# Reading a nanobody interface on a MORN repeat-containing protein

The target is a MORN repeat-containing protein from Paenibacillus, and the binder is a nanobody. Both chains are numbered sequentially from the first residue shown.

Target sequence: MRKILHTCKTVILSTVLIATSVGIYAPMTHAATEKESLKLSARASYYGQVENGKPNGTGTIRWGDSKSYAGQWVDGIRQGTGKYVNQYTVKGRTFVVTYKGEWSKDQRNGLGEVRQTIKNKAGKIEANLIQQGQFENDVFKKGYTVTQALADPAFSFNYKDSDLWLQIYGDNQNISQYWATGKFTQIQYRKGKIDKEYSIFPEEDAAKQLANQANLKYFKKIQPQVSTYLKTFQTLSIKVPVTSS

Starting nanobody, the first reference: QVQLQESGGGLVQAGGSLRLSCTVSGRTSSVKLIGWFRQAAGKGREFVAAMDVETFAMYHTDSVKGRFTISKDSAKNTMYLQMNSLKPEDTAVYYCAHQGYKYEYDDEDDYDNWGQGTQVTVSS

This is the structural model for those sequences.
Amino acid sequence: MRKILHTCKTVILSTVLIATSVGIYAPMTHAATEKESLKLSARASYYGQVENGKPNGTGTIRWGDSKSYAGQWVDGIRQGTGKYVNQYTVKGRTFVVTYKGEWSKDQRNGLGEVRQTIKNKAGKIEANLIQQGQFENDVFKKGYTVTQALADPAFSFNYKDSDLWLQIYGDNQNISQYWATGKFTQIQYRKGKIDKEYSIFPEEDAAKQLANQANLKYFKKIQPQVSTYLKTFQTLSIKVPVTSS
Amino acid sequence: QVQLQESGGGLVQAGGSLRLSCTVSGRTSSVKLIGWFRQAAGKGREFVAAMDVETFAMYHTDSVKGRFTISKDSAKNTMYLQMNSLKPEDTAVYYCAHQGYKYEYDDEDDYDNWGQGTQVTVSS
Repeated sequence: MRKILHTCKTVILSTVLIATSVGIYAPMTHAATEKESLKLSARASYYGQVENGKPNGTGTIRWGDSKSYAGQWVDGIRQGTGKYVNQYTVKGRTFVVTYKGEWSKDQRNGLGEVRQTIKNKAGKIEANLIQQGQFENDVFKKGYTVTQALADPAFSFNYKDSDLWLQIYGDNQNISQYWATGKFTQIQYRKGKIDKEYSIFPEEDAAKQLANQANLKYFKKIQPQVSTYLKTFQTLSIKVPVTSS
Repeated sequence: QVQLQESGGGLVQAGGSLRLSCTVSGRTSSVKLIGWFRQAAGKGREFVAAMDVETFAMYHTDSVKGRFTISKDSAKNTMYLQMNSLKPEDTAVYYCAHQGYKYEYDDEDDYDNWGQGTQVTVSS
């Protein structure tokens, strides 16, 4: 009879077995269905499904108090769907970064969502971010990034893929109307050979001011082509509140 | 190593505008945050604005809110400080700097490398 008598566990994979009972039993049933605790390194502890002494199935790893992953595992490797959390404090400011989505070979890979909040020393949220889209080997390749901060302008809206870079700075009040009426603080747009920007602030050079106004006219003209991005920015912008002072 | 070079400074009348550039070279993938600081003659260096280059979150000191905007052109590894409605009190040498870790955005001691600075002079 093993220990774990509620516990049928090996304390650490590399440690001595604690059992003296001799018997006939079906140990694979235990390994197939039961969750186990594993100490994977000095700072990494795991609780979840195990096969061949490694995380396999569903489980949670913690790296001390600041980092964790909860989700799917194959042969000791994060694989499938999971949520990663990293929380840390620097000089009284608290950072919380999460990723929820697809993993392959211990890397973010596939569709996912990053959230980040930054709290100041008073515990108020001073910045809040959502990033949604396609990751490849820990690199954000395609999708949306929307951030609100205690700044002026308060919002940053970004969409990127292999062909388009769209960046907007401004407010989130009726984003489509702000686009149509030129009320954003700044717009940057790159697609193929097109590389245009607009600023609400006048250029001092007359030729540059004419170009700035021509770019605004262009942006108004292409609104149907960017409409989906603007609607998505609007939807995401309500998910990133900050704490007013 | 990361190198930074400011440009775009000059003389401008009060109420005018300038656009400063910070071009980043070297190991640019290690840059997490870029900040702008300024130093008026006989004074200490003070925080102006910063951007988290991964999230595009922006930060400003109160005296420049509504007048200064920071932005990025990732194709050119360049950060911009657009300065509008300039006042004589904005006269200073402007520096850009970077952090390789995300520490306090407004503490100059948390920045790793600095540019040489560009002079901005606002006349009345």

Every structure and every binding outcome described here comes from computer prediction; none was measured in a laboratory.

## CDR3 beside the target's Lys91 and Arg93

Begin with p.Asp107Met. In the reference, the binder's Asp107, in CDR3, forms a salt bridge with the target's Lys91. Methionine has no charge to offer. Would this mutation likely compromise the hold of the binder on the target?

Unlikely; the hold is predicted to tighten, and Met107 joins the reference. Yet Met107 has no steady target contact of its own. The modelled pose shifts, bringing the binder's Thr55 against Thr147 and Met58 against Pro153, while Met51 and Ser71 leave Tyr169. The contacts do not clearly explain the gain.

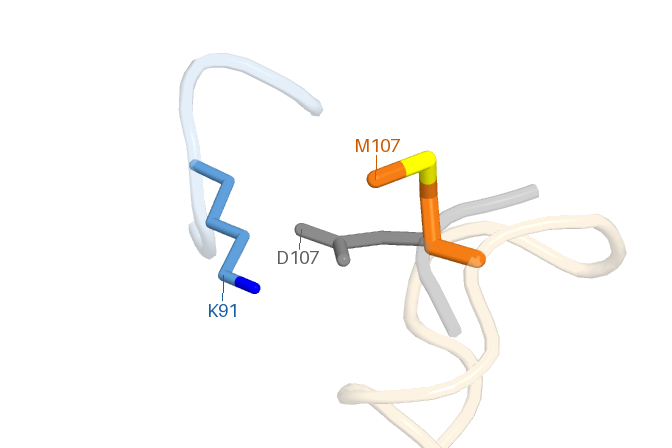
Close-up of p.Asp107Met, with the old side chain in gray, the new one in orange and the target's Lys91 in blue. Each close-up shows one of several predicted models, with close polar atoms joined by dashes; the description keeps to bonds found in a majority of the models.

Now take p.Glu104Asp, also in CDR3. Glu104 makes only slight contact with the target's Arg93. Aspartate keeps the negative charge on a shorter side chain. Where does this candidate land relative to the reference?

Below it, by prediction, so Glu104 stays. The model does not settle on a trustworthy placement for this candidate, so there are no new contacts to interpret and the cause remains open.

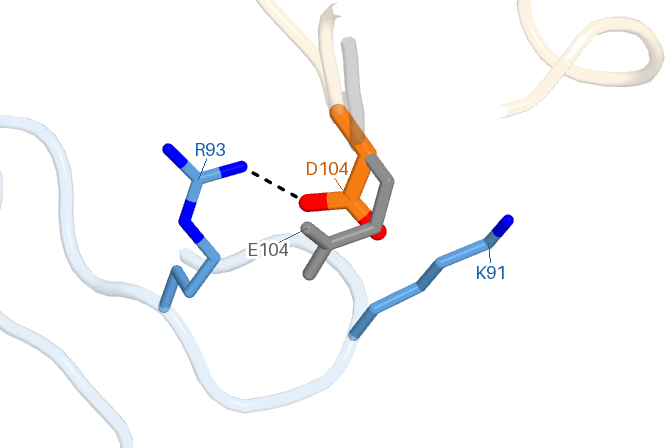
Close-up of p.Glu104Asp near the target's Lys91 and Arg93.

## CDR2 against the target's strands

In CDR2, the binder's Tyr59 rests against the target's Ala151. The mutation p.Tyr59Phe keeps the aromatic ring and removes only the hydroxyl. Would ordering it give a better binder than the reference?

No, a worse binder is expected, and Tyr59 is kept. The predicted pose is again too uncertain to read contacts from. Since the hydroxyl is the only difference, its polarity probably matters, though the reference shows no hydrogen bond from it.

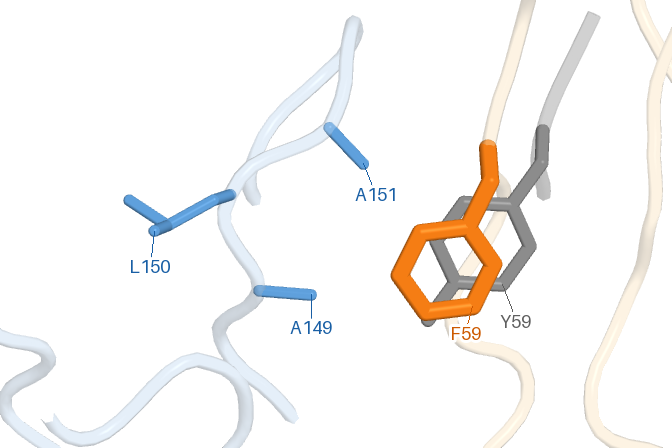
Close-up of p.Tyr59Phe near the target's Ala149, Leu150 and Ala151.

The next candidate combines two loops: p.Ala57Ile/p.Glu104Asp. Ala57, in CDR2, lightly touches the target's Ala149, and Glu104 still has its slight contact with Arg93. Up, down, or flat: what happens to predicted binding?

Up. Both mutations enter the reference. Ile57 now packs against the target's Ala127 and Thr147, while Asp104 sits against Lys91 and forms a salt bridge with Lys121. The pose shifts too: Met51 regains Tyr169, and Thr55 gives up Thr147. Isoleucine's larger nonpolar side chain probably fills space that alanine left empty. Asp104 alone was predicted to do worse, so the gain comes either from Ile57 or from the pair together.

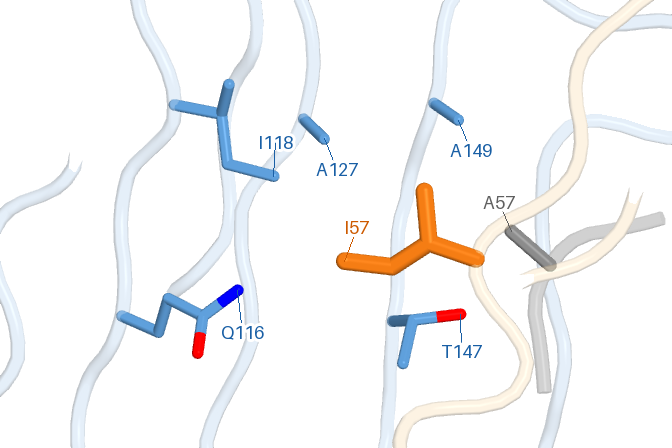
Close-up of p.Ala57Ile near the target's Gln116, Ile118, Ala127, Thr147 and Ala149.

## An aromatic side chain at the target's Val90

Back in CDR3, Tyr103 packs against the target's Val90. The mutation p.Tyr103His swaps it for a smaller, more polar ring. What is the expected binding outcome relative to the reference?

Likely impaired, so Tyr103 remains. His103 loses Val90 and only grazes Lys67 and Tyr88. Elsewhere, Ile57 gains Leu129, but the side chain of His60 loses its hydrogen bond to the backbone of Asp152. A likely reason is that histidine's polarity suits a nonpolar valine less well than tyrosine's broad ring does.

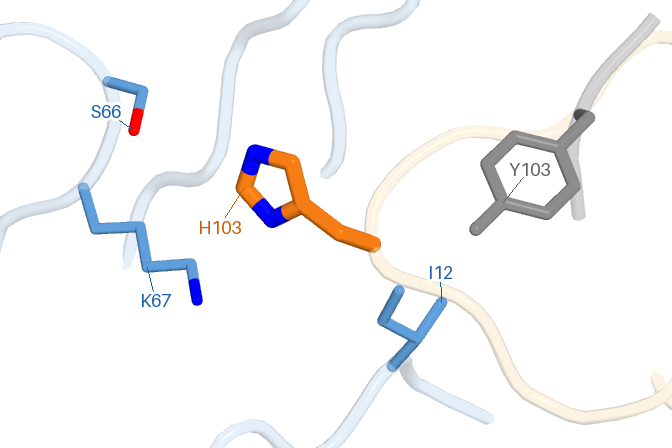
Close-up of p.Tyr103His near the target's Ile12, Ser66 and Lys67, with the old binder laid onto the new pose.

## Position 57, facing Ala127 and Thr147

What if Ile57, packed against the target's Ala127 and Thr147, becomes histidine? Would p.Ile57His likely compromise the hold of the binder on the target?

Yes, and severely, according to the prediction. Ile57 stays. The model finds no reliable pose, so the new contacts are unknown. Histidine's polarity is probably a poor match for the nonpolar surface that isoleucine covers.

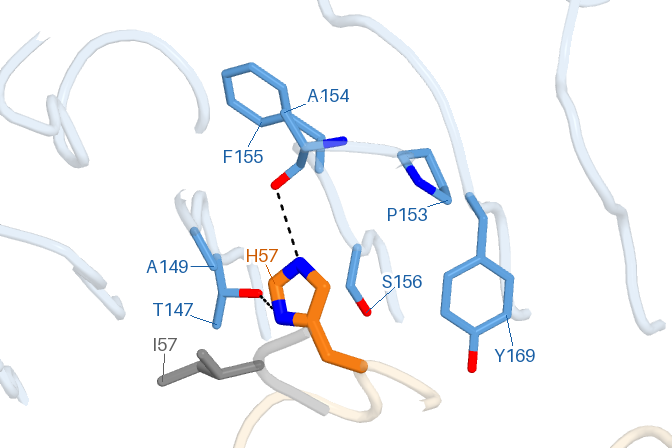
Close-up of p.Ile57His near the target's Thr147, Ala149, Pro153, Ala154, Phe155, Ser156 and Tyr169.

Methionine is a gentler test of the same site, because it is nonpolar like isoleucine. Where does p.Ile57Met land relative to the reference?

Below it, the model predicts, and Ile57 is kept again. Met57 actually reaches more of the target: Ala127, Asn128, Leu129, Thr147 and Ala149. Asp106 also gains a salt bridge with Arg93. The contacts therefore do not explain the loss, which is a useful warning that wider contact need not mean stronger predicted binding.

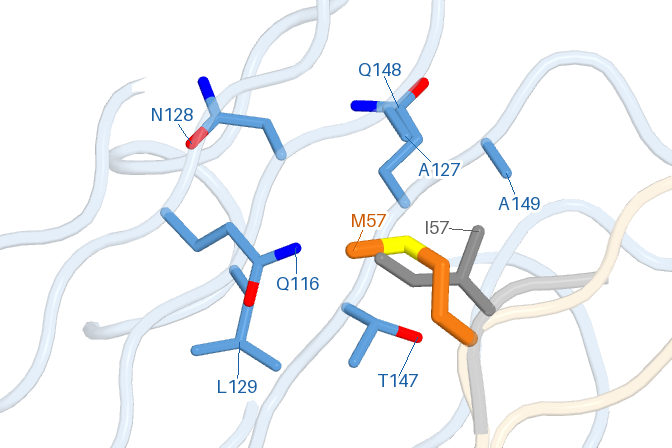
Close-up of p.Ile57Met near the target's Gln116, Ala127, Asn128, Leu129, Thr147, Gln148 and Ala149.

## Two aromatics, one in each loop

Tyr105 in CDR3 lies against the target's Arg93. Would p.Tyr105Lys, which exchanges the ring for a positively charged chain, give a better binder than the reference?

No, a worse one is expected, and Tyr105 stays. Lys105 ends up close to Arg93, and these like charges probably repel. Other contacts shift as well: Phe56 loses Gln167 and Thr69 loses Pro153, although Ile57 gains Leu129.

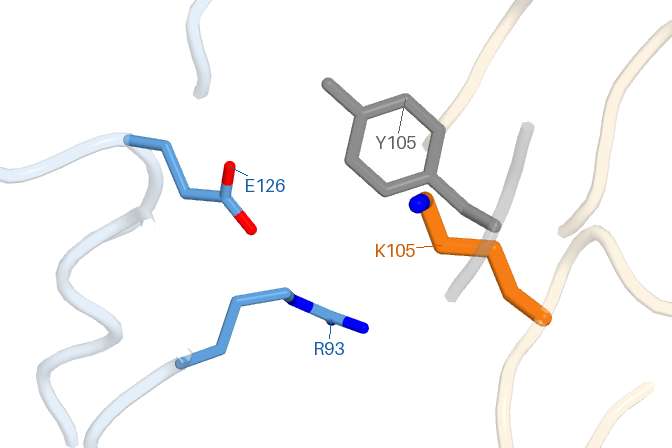
Close-up of p.Tyr105Lys near the target's Arg93 and Glu126.

In CDR2, Phe56 packs against the target's Asn158 and Gln167. The mutation is p.Phe56Pro. Does predicted binding go up, down, or stay flat?

Down, by a large margin, and Phe56 is retained. No dependable pose emerges, so the replacement's contacts cannot be described. Proline lacks the aromatic ring that covered those two residues, which is a probable part of the cause.

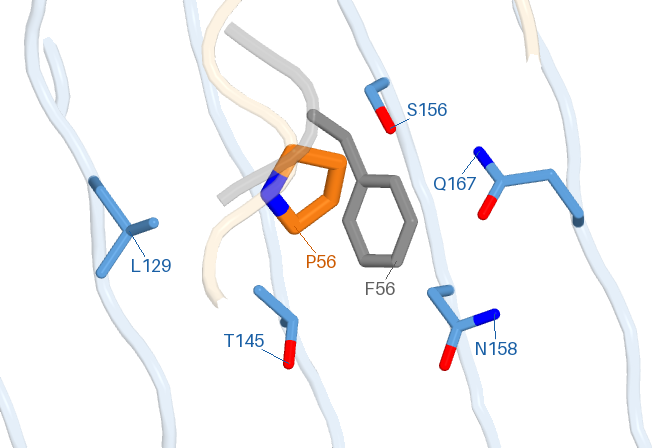
Close-up of p.Phe56Pro near the target's Leu129, Thr145, Ser156, Asn158 and Gln167.

## Along CDR3, from position 101 to 107

Consider p.Lys102Val/p.Tyr105Asn. Lys102 just brushes the target's Phe95, while Tyr105 packs against Arg93. How is this pair expected to bind relative to the reference?

Likely impaired, so neither mutation is adopted. Val102 finds no steady partner. Asn105 still packs against Arg93, but Asp110 loses its salt bridge with Lys91. Asparagine is smaller than tyrosine and has no ring, so it probably covers Arg93 less well. The two changes were made together, however, and their effects cannot be separated.

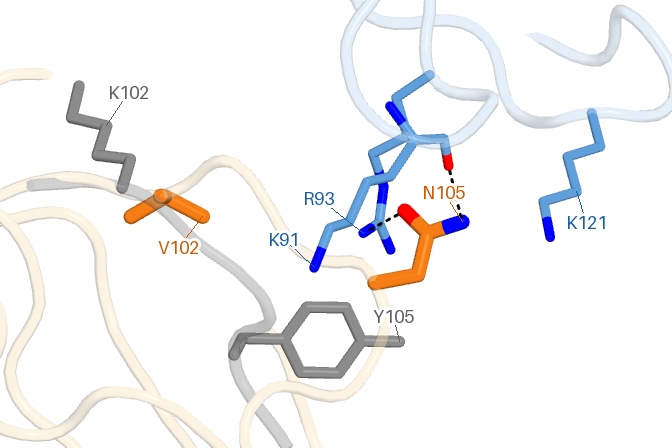
Close-up of p.Lys102Val/p.Tyr105Asn near the target's Lys91, Arg93 and Lys121, with the old binder laid onto the new pose.

Another pair is p.Tyr101Val/p.Lys102Arg. Tyr101 has no steady target contact, and Lys102 has only its light touch on Phe95. Would this pair likely compromise the binder's hold?

Unlikely; the hold is predicted to stay about the same, and the reference is unchanged. Val101 also touches nothing steadily, and Arg102 merely skims Val90. Little was at stake here, probably because position 101 faces no partner and arginine preserves lysine's positive charge.

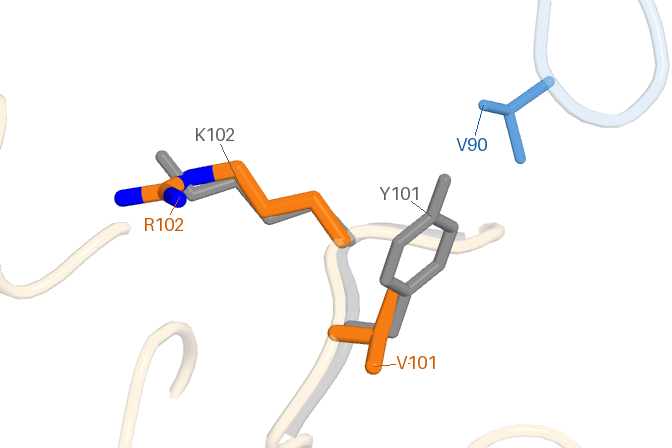
Close-up of p.Tyr101Val/p.Lys102Arg near the target's Val90.

Position 107 returns with p.Met107Asp, which restores the starting residue in a binder that now carries Ile57 and Asp104. Met107 has no steady target contact. Where does this candidate land relative to the reference?

Above it, the model predicts, and Asp107 is carried forward. It again forms a salt bridge with the target's Lys91, although Phe56 loses Gln167 and Gly66 loses its backbone hydrogen bond to Asp152. Opposite charges attract, but that cannot be the whole story, since losing this same salt bridge accompanied an improvement in the starting design. The preference at 107 seems to depend on the rest of the binder.

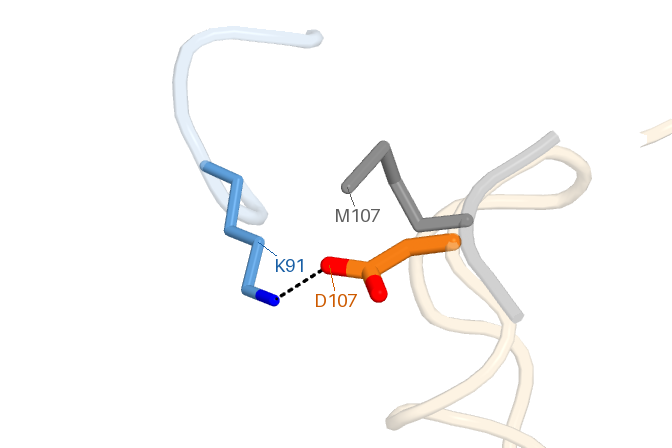
Close-up of p.Met107Asp near the target's Lys91.

## CDR2 and CDR3 together

Val53, in CDR2, has no steady contact with the target. Would p.Val53Pro give a better binder than the reference?

Yes, a better binder is predicted, and Pro53 is carried forward. Proline does not touch the target steadily either. Instead, Tyr59 gains a hydrogen bond to Glu126 and Ser74 gains one to Arg190, while Asp107 loses its salt bridge with Lys91. Any benefit is therefore probably indirect, perhaps because proline is more rigid than valine.

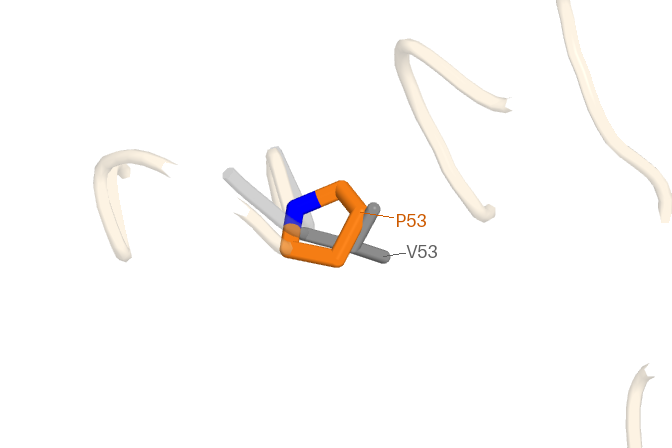
Close-up of p.Val53Pro, where no target residue lies close enough to be drawn.

Finally for these loops, consider p.Tyr59Phe/p.Asp104Glu. Tyr59 now hydrogen-bonds to the target's Glu126, and Asp104 forms salt bridges with Arg93 and Lys121. Up, down, or flat?

Down, and far down, in the prediction; the reference keeps Tyr59 and Asp104. Phe59 packs against Ile118, while Glu104 holds Arg93 but not Lys121. Phenylalanine has no hydroxyl with which to keep the bond to Glu126, a likely contributor, but the pair does not reveal how much each mutation costs.

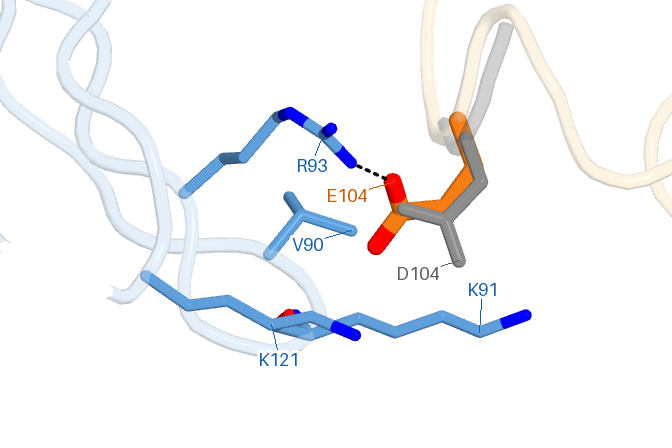
Close-up of p.Asp104Glu near the target's Val90, Lys91, Arg93 and Lys121.

## The final design

The best design carries p.Val53Pro/p.Ala57Ile/p.Glu104Asp relative to the start, with Asp107 back in place. It is predicted to bind far better than the starting nanobody.

Final sequence: QVQLQESGGGLVQAGGSLRLSCTVSGRTSSVKLIGWFRQAAGKGREFVAAMDPETFIMYHTDSVKGRFTISKDSAKNTMYLQMNSLKPEDTAVYYCAHQGYKYDYDDEDDYDNWGQGTQVTVSS

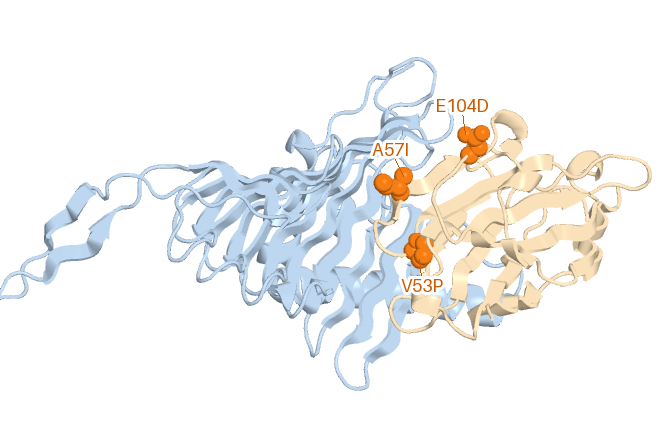
The whole final complex, with the target in pale blue, the binder in pale orange and the side chains that differ from the start as orange spheres.

## What this target wants from a binder

In CDR2, the predictions favor isoleucine at 57, against the target's Ala127 and Thr147. Histidine and methionine both fare worse there, so being nonpolar is not enough. They also favor phenylalanine over proline at 56, and tyrosine at 59, where losing the hydroxyl coincides with weaker predicted binding both alone and in a pair. Proline at 53 helps without touching the target.

In CDR3, tyrosine is favored over histidine at 103, near Val90, and over lysine at 105, near Arg93; asparagine at 105 was tried only alongside another change. Positions 101 and 102 tolerate valine and arginine together.

The target's Lys91, Arg93 and Lys121 form a positively charged patch, so acidic side chains suit it and added positive charge is best avoided. The details depend on context: aspartate at 104 does well alongside Ile57 but not in the earlier background, and position 107 has favored both methionine and aspartate at different stages. Retest such positions whenever the surrounding design changes.